Nanobody substitutions against a Staphylococcus eL8/eL30/eS12/Gadd45 domain protein

The site posed a problem of mixed chemistry. A short strand offered backbone hydrogen bonds and aromatic and aliphatic side chains, but it also carried an arginine, and an acidic helix end lay nearby. A binder had to cover the nonpolar surface while accommodating both charges. The target was a Staphylococcus protein containing a ribosomal protein eL8/eL30/eS12/Gadd45 domain, and the sequence used may represent just one domain of it. The binder was a 125-residue nanobody. All structures and outcomes here were computed, and none was confirmed by experiment.

Target sequence: MNQQQILNFLGLAMRAGKVKTGESVILAELKKHRLKLVLIASDASDNTKNNLINKCHSYQTPYRIISHRDDLGDALGKSARVNIGITDQGFAKKLMSMIDE

Starting nanobody: EVQLQASGGGFVQPGGSLRLSCAASGYTFSIYLMGWFRQAPGKEREFVSAIRPSPDGITYYADSVKGRFTISRDNSKNTVYLQMNSLRAEDTATYYCAPLLVHTGFRRPSRYDYWGQGTQVTVSS

Co-folded model of the target and the binder:
């Protein structure tokens, strides 16, 4: 699956109300086991990537590193985003299937 | 300074087994997807297997090796393994390991920036 198809589906997840973003929001939702997948921008700083990956590991939440922050923001109809949380298992499974293909 | 040392190859008869190891250094091994690829003379490098880092640790296999090969990793030793059983002549190749941070396209060799020298596996009677 190409990157644009993945980003289009992320936009669908956003319109369905199944997306969270923002560092404090993501961390809170991770602690409550409400995130089924975390997407991390490939151009996030090493510190940001390492911190997010460690938290995902601690809370047993899958993650994928994809795209760039501007592309992720555009998919959500927002400014640049370095972290995105998917709250729905169905959308998360589909996204992982598209990324892993 | 990224270094990948693949070992464990050798000469084996059809039906035999080998266990490949790939020791990695110069980067944070625990956060990378690790892939195994192989290349026979005159052929393009092709995907064999991959394993994601924690927490999901999902494994992937090319159809031609499913059920015969098993990938695993040990983060405490910075090492990925490929257990190869029921080997066939078609498995003869140089086997390479490679790390990948950005997860899309992990089956494509062009996505990987670092390769070691690989280890030779020869399956012949």
């Amino acid at each position: 699956m190409n990157q644009q198809q993945i980003l289009n589906f992320l936009g669908l997840a956003m319109r369905a109300g199944k997306v969270k973003t923002g560092e404090s929001v993501i961390l809170a939702e991770l602690k409550k086991h409400r995130l089924k997948l975390v997407l991390i921008a490939s151009d996030a700083s090493d510190n940001t990537k390492n911190n997010l990956i460690n938290k995902c590991h601690s809370y047993q939440t899958p993650y994928r590193i994809i795209s760039h922050r501007d592309d992720l923001g555009d998919a959500l109809g927002k400014s640049a985003r370095v972290n995105i949380g998917i709250t729905d298992q169905g959308f998360a499974k589909k996204l992982m299937s598209m990324i892993d293909e | 300074e990224v270094q990948l040392q693949a070992s464990g190859g050798g000469f084996v008869q059809p039906g035999g087994s080998l266990r490949l190891s790939c020791a990695a250094s110069g980067y944070t091994f625990s956060i990378y997807l690790m892939g195994w690829f192989r290349q026979a003379p005159g052929k393009e490098r092709e995907f064999v297997s991959a394993i994601r880092p924690s927490p999901d640790g999902i494994t992937y296999y090319a159809d031609s090796v499913k059920g015969r090969f098993t990938i695993s990793r040990d983060n405490s030793k910075n090492t990925v393994y490929l257990q190869m059983n029921s080997l066939r002549a078609e498995d003869t190749a140089t086997y390479y390991c490679a790390p990948l941070l950005v997860h899309t396209g992990f089956r494509r060799p062009s996505r990987y920036d670092y390769w070691g020298q690989g280890t030779q596996v020869t399956v012949s009677s």

Residues were numbered sequentially along each chain, without an antibody numbering scheme, and all substitutions were in the binder. At the start, binder I31 in CDR1 lay against target I53. In CDR2, binder P55 covered target H57, Q60 and Y63, and binder D56 formed a salt bridge with target R64. In CDR3, binder H103 paired backbone to backbone with target I65. Binder R52, Y60, F106 and R107 gathered around target D100. This design was the first baseline, the running best against which each trial was compared.

Trial 1. With R52Y in CDR2 and F106M in CDR3, predicted affinity rose. Binder R52 had formed a salt bridge with target D100, but it also sat close to the like charge of target R64. Tyrosine lay against both and hydrogen-bonded to D100, plausibly removing a repulsion while retaining a polar contact. Binder M106 touched target D100, as the phenylalanine had. Neither substitution could be credited alone, and both entered the baseline.

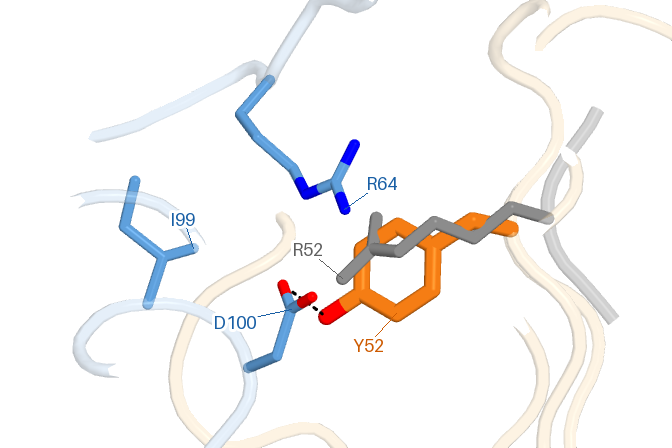
R52Y beside target R64, I99 and D100, with the old side chain in gray, the new one in orange and target residues in blue. Only one of the repeated predictions is pictured each time, with dashes for its possible hydrogen bonds; the text follows the consensus of the predictions, so the two can differ.

Trial 2. S30D in CDR1 and I58K in CDR2 gave a higher predicted affinity. Binder S30 had made no consistent contact, and the aspartate only grazed target Y63. Binder position 58 stayed at the fringe of target R64 and D100 with either side chain. These contacts did not explain the gain, and both substitutions were kept.

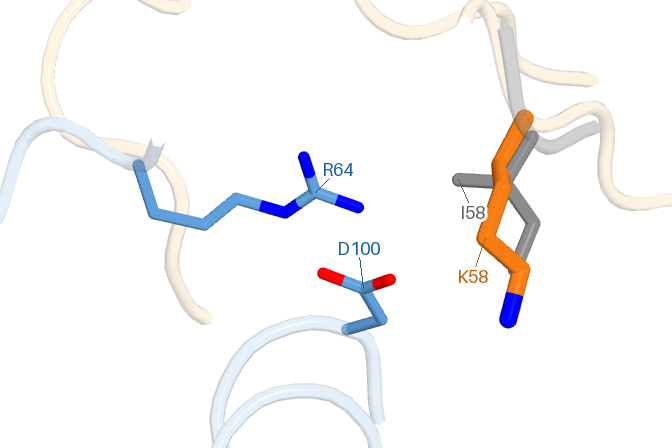
I58K with target R64 and D100.

Trial 3. Predicted affinity fell sharply with P55N in CDR2 and L101Q in CDR3. Binder P55 had rested against target Q60, T61 and Y63. Asparagine instead contacted target H57 and hydrogen-bonded to its backbone. Binder position 101 only brushed target I65 before and after. One new hydrogen bond may have been poor compensation for the proline's fit and rigidity, although L101Q could also have contributed. The baseline stood.

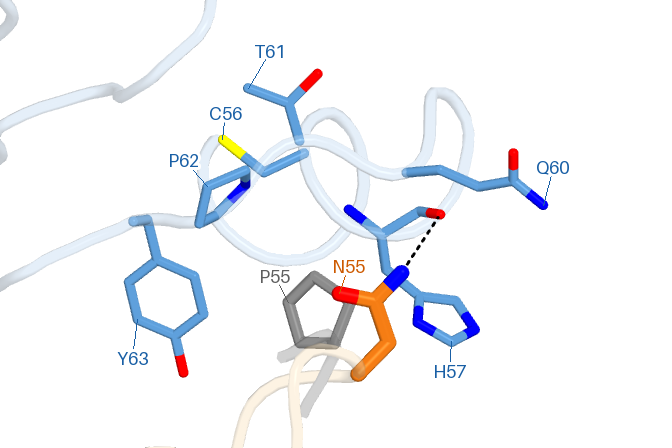
P55N with target C56, H57, Q60, T61, P62 and Y63.

Trial 4. Y52I in CDR2 with H103A in CDR3 lowered predicted affinity. Isoleucine retained contact with target R64 but lost the tyrosine's contact and hydrogen bond with target D100. Binder H103 had lain along target Y63, R64 and I65 and hydrogen-bonded to the I65 backbone, whereas alanine made only faint contacts. Binder L101 settled against target I65, but binder P53 left target Y63 and binder T104 left target I99. Both smaller side chains probably covered the site less well, and neither was kept.

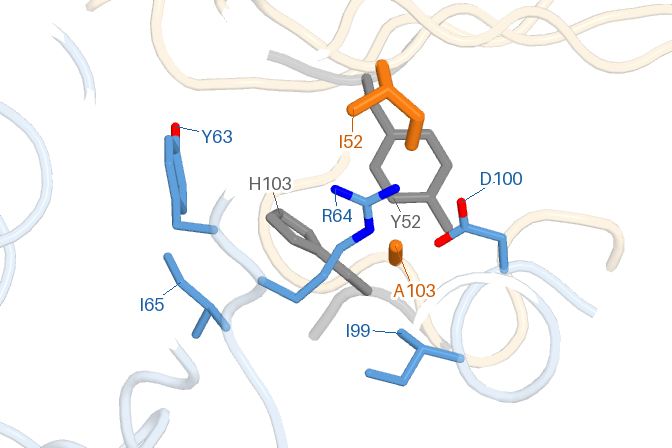
H103A and Y52I with target Y63, R64, I65, I99 and D100.

Trial 5. When Y52I was paired with L101T in CDR3, predicted affinity was far lower. Isoleucine again reached target R64 without D100, and binder P53 again lost target Y63. Threonine at binder position 101 only skimmed target K49 and I65. Both polar replacements of L101 had accompanied large losses, so the leucine may have mattered more than its light contact suggested, though neither was tested alone. The baseline was unchanged.

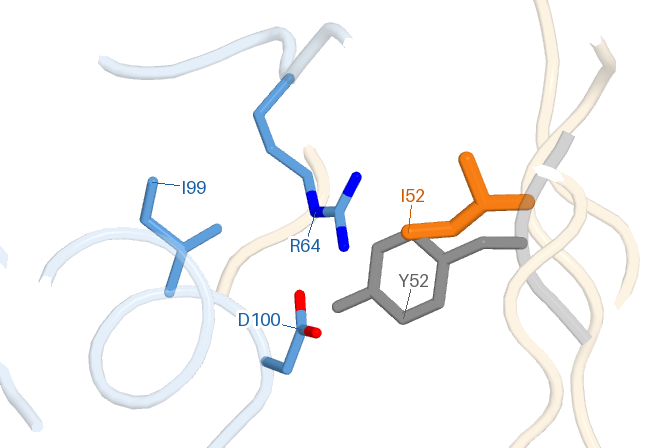
Y52I with target R64, I99 and D100.

Trial 6. The single substitution V102N in CDR3 raised predicted affinity. Valine had been loosely in touch with target S42, I65, I66 and S67. Asparagine made the same weak contacts and added one with target Q3. The gain belonged to this substitution, although no firm new contact accounted for it. An amide may simply have suited a rim lined with serines and a glutamine. N102 joined the baseline.

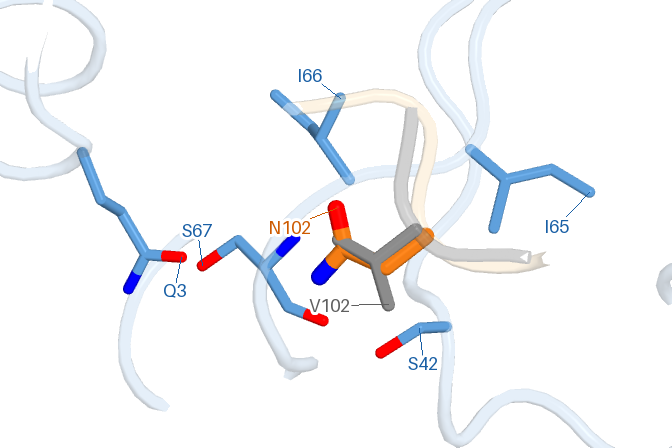
V102N with target Q3, S42, I65, I66 and S67.

Trial 7. S54P in CDR2 and M106R in CDR3 brought a large fall in predicted affinity. Binder S54 had only grazed target H57 and Y63, while the proline variant made a backbone hydrogen bond to Y63. Arginine extended the methionine's contact with target D100 to E101 and hydrogen-bonded to the backbone of both. However, binder P53 lost target Y63, and binder P55 moved from target Q60 and T61 toward H57. A third consecutive proline may have distorted CDR2 enough to outweigh the new bonds. Both substitutions were set aside.

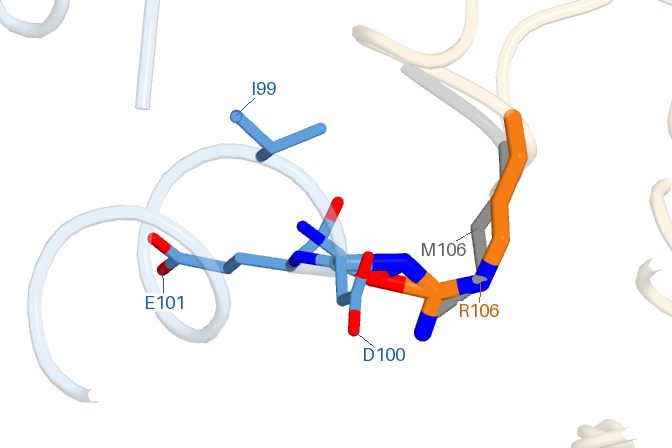
M106R with target I99, D100 and E101.

Trial 8. Predicted affinity was higher with L100K and M106R, both in CDR3. Binder position 100 had no persistent target contact as leucine or lysine. Binder R106 replaced the methionine's contact with a hydrogen bond to the backbone of target D100, while binder Y52 lost its hydrogen bond to that residue. Added positive charge plausibly suited the acidic end of the target chain, but the two contributions could not be separated. The result also pointed toward S54P as the likelier liability in trial 7. Both substitutions were carried forward.

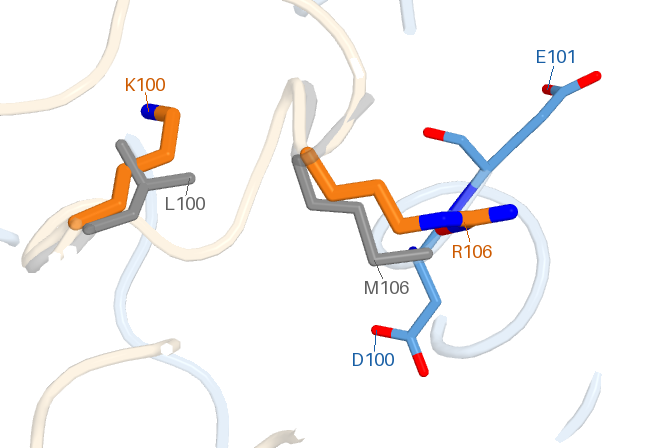
M106R and L100K with target D100 and E101.

Trial 9. Y52N in CDR2 and N102Y in CDR3 sent predicted affinity steeply down. In the current baseline, binder Y52 spanned target R64 and D100, and binder N102 hydrogen-bonded to target S42. The variant could not be placed reliably on the target, so its contacts were unknown. Losing a ring at one position or crowding the rim at the other were both possible causes. Neither was retained.

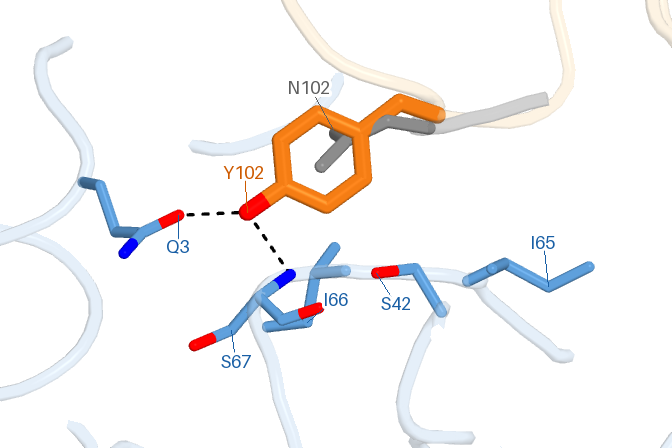
N102Y with target Q3, S42, I65, I66 and S67.

Trial 10. With S54T in CDR2 and R107Y in CDR3, predicted affinity was lower. Both replaced glancing contacts with firmer ones: threonine met target Y63 and hydrogen-bonded to target R64, and tyrosine lay against target E101. Binder Y52 also regained its hydrogen bond to target D100. Meanwhile, binder P53 lost target Y63, binder P55 traded target P62 for H57, and binder N102 lost its bond to target S42. The local gains seemed to come at the expense of neighboring contacts, and the baseline remained.

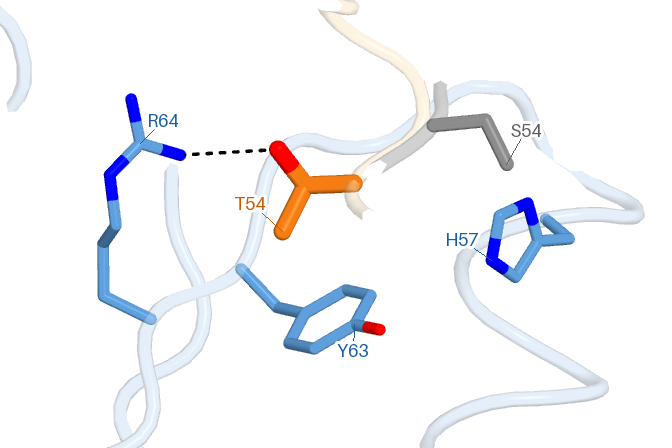
S54T with target H57, Y63 and R64.

Trial 11. Predicted affinity fell with D30W in CDR1 and K58Y in CDR2. Tryptophan rested on target I53 and N54, where the aspartate had only brushed target Y63. Tyrosine, like the lysine before it, stayed marginal to target R64 and D100. The contacts did not account for the loss, although both substitutions replaced a peripheral charge with an aromatic ring. Neither was adopted.

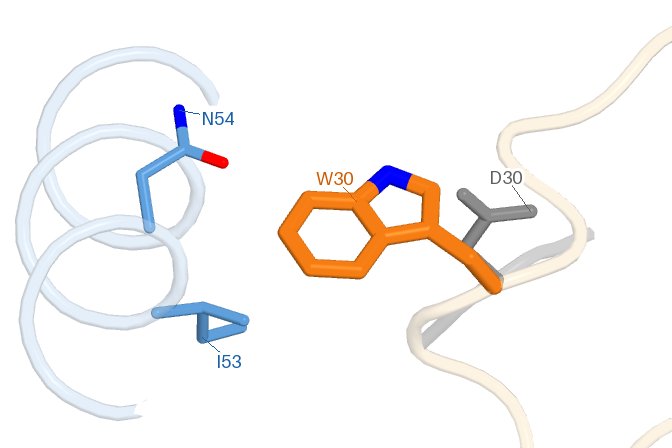
D30W with target I53 and N54.

Trial 12. Y52F in CDR2 with R106F in CDR3 made predicted affinity much lower. Binder F52 preserved the tyrosine's contacts with target R64 and D100. Binder F106 touched target D100 but could not donate the arginine's hydrogen bond to its backbone, a bond that binder R107 now made. The visible change centered on position 106, though a cost from removing the tyrosine hydroxyl could not be excluded. The baseline held.

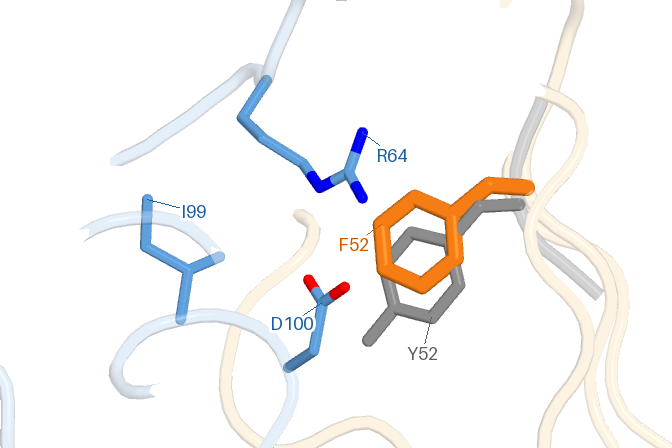
Y52F with target R64, I99 and D100.

Trial 13. A large drop in predicted affinity followed Y52L in CDR2 and H103Y in CDR3. Leucine, like isoleucine, contacted target R64 but not D100. Binder Y103 kept the histidine's strand contacts and backbone pairing but lost the additional hydrogen bond to the target I65 backbone. Binder I31, S54 and N102 found new contacts with target K49, Y63 and Q3, respectively, while binder P53 lost target Y63 and binder P55 lost target Q60 and T61. The pair apparently unsettled CDR2 and was discarded.

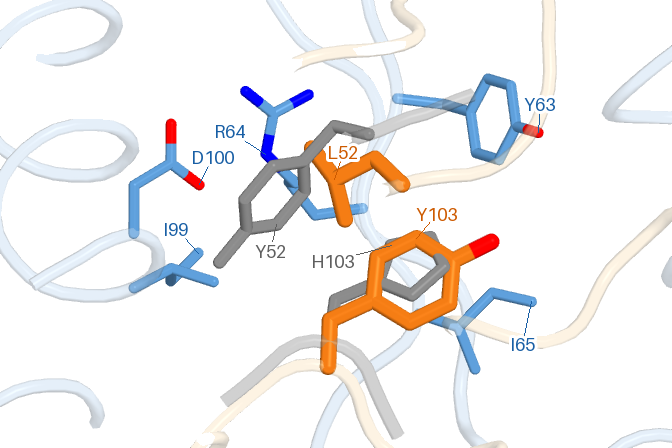
H103Y and Y52L with target Y63, R64, I65, I99 and D100.

Trial 14. D56L in CDR2 and R107L in CDR3 left predicted affinity far lower. Binder D56 had touched target P62 and formed the salt bridge with target R64, whereas binder R107 only grazed target E101. No dependable binding arrangement emerged for the variant. Leucine could not form the salt bridge, making D56L the more obvious suspect, but this remained an inference. The baseline was retained.

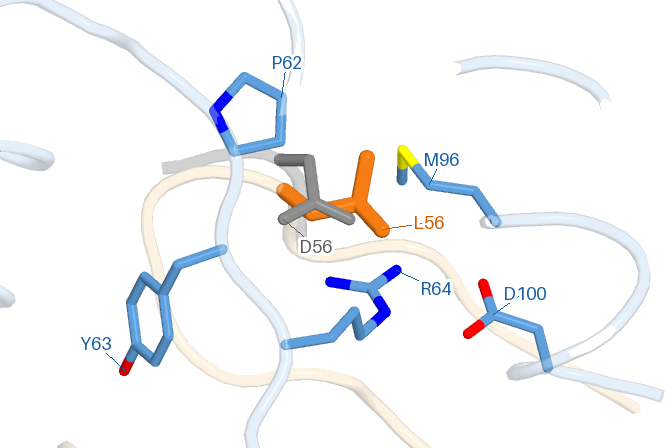
D56L, with the variant laid onto the earlier design's pose, beside target P62, Y63, R64, M96 and D100.

Trial 15. Predicted affinity fell substantially with P55I and D56F, both in CDR2. Binder P55 had fitted against target Q60 through Y63, but isoleucine made only slight contact with target H57. Phenylalanine took over target Q60, T61 and P62, without the aspartate's salt bridge to target R64. Binder I31 gained target K49, and binder N102 lost its bond to target S42. Nonpolar bulk seemed unable to replace the proline's shape and the aspartate's charge together, and neither substitution was kept.

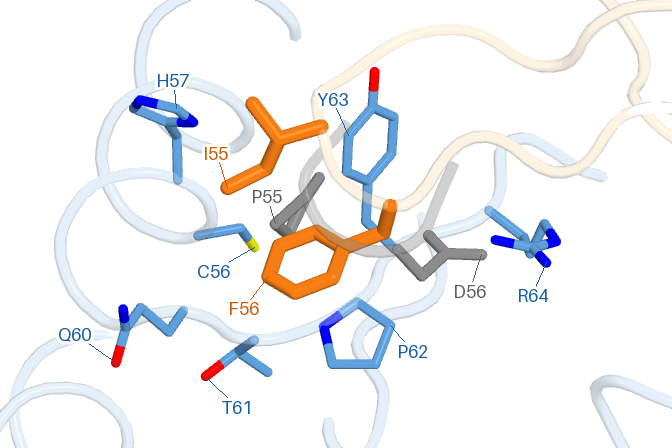
D56F and P55I with target C56, H57, Q60, T61, P62, Y63 and R64.

Trial 16. R106F in CDR3, made alone, greatly lowered predicted affinity. Phenylalanine again lay against target D100 in place of the arginine's hydrogen bond to its backbone. Binder Y52 and R107 gained hydrogen bonds to target D100, while binder I31 lost target I65 and binder P55 lost target T61. The acidic helix end probably favored a cationic donor over a nonpolar ring. This substitution was sufficient for a large loss, so trial 12 said little about Y52F. The baseline kept R106.

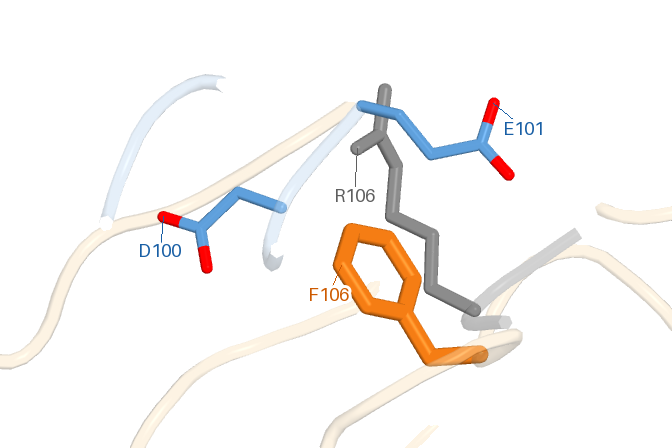
R106F with target D100 and E101.

Trial 17. With K58Y in CDR2 and N102S in CDR3, predicted affinity was much lower. Binder K58 had hovered near target R64, M96 and D100, and binder N102 had hydrogen-bonded to target S42. The variant's position on the target was too uncertain to assign contacts. Serine might have been too short for that bond, but K58Y had also accompanied a loss in trial 11. Neither substitution was carried forward.

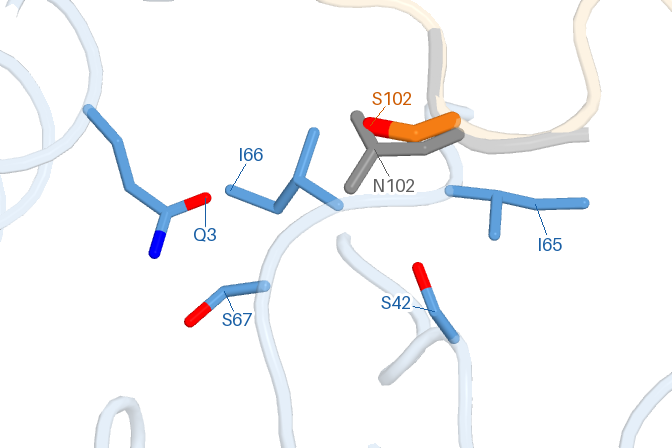
N102S with target Q3, S42, I65, I66 and S67.

The best design was the baseline established in trial 8, carrying S30D, R52Y, I58K, L100K, V102N and F106R relative to the start. Its predicted affinity was far higher than that of the starting nanobody, and its interface was modelled with confidence.

Final nanobody: EVQLQASGGGFVQPGGSLRLSCAASGYTFDIYLMGWFRQAPGKEREFVSAIYPSPDGKTYYADSVKGRFTISRDNSKNTVYLQMNSLRAEDTATYYCAPKLNHTGRRRPSRYDYWGQGTQVTVSS

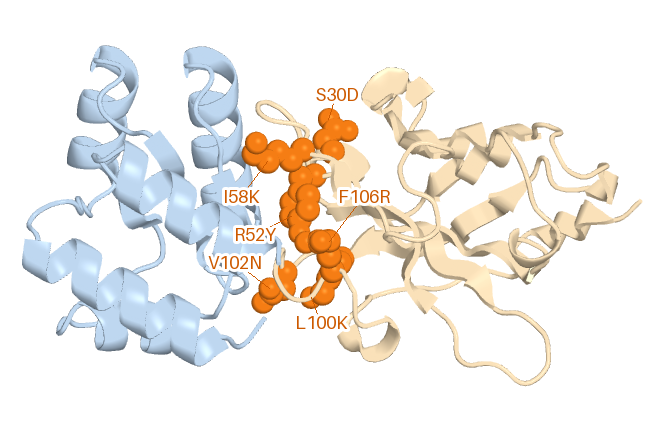
The whole final complex, with the target in pale blue, the binder in pale orange and side chains that differ from the start as orange spheres.

The predictions favored a binder that followed the target's Y63 to I66 strand and complemented the charges around it. Binder H103 supplied backbone pairing and a further hydrogen bond at target I65, with nonpolar contact from binder I31 and L101 on I65 and from binder T104 on target I66 and I99. In CDR2, the favored arrangement had rigid P53 and P55 against the target's Q60 to Y63 stretch, acidic D56 opposite target R64, and aromatic Y52 spanning target R64 and D100. Framework Y60 hydrogen-bonded to target D100. The preferences tested singly were asparagine over valine at binder position 102, near target S42, and arginine over phenylalanine at binder position 106, beside target D100. Charged D30, K58 and K100 arrived in favorable pairs, with no clear explanation from contacts.

The predictions argued most directly against phenylalanine at binder position 106. With less certainty, because the substitutions came in pairs, they disfavored nonaromatic residues in place of Y52, nonpolar residues in place of D56, polar residues in place of L101, and the tested replacements of S54, P55, K58, N102, H103 and R107. New contacts alone were a poor guide, since several variants gained them while loosening CDR2's fit and losing predicted affinity.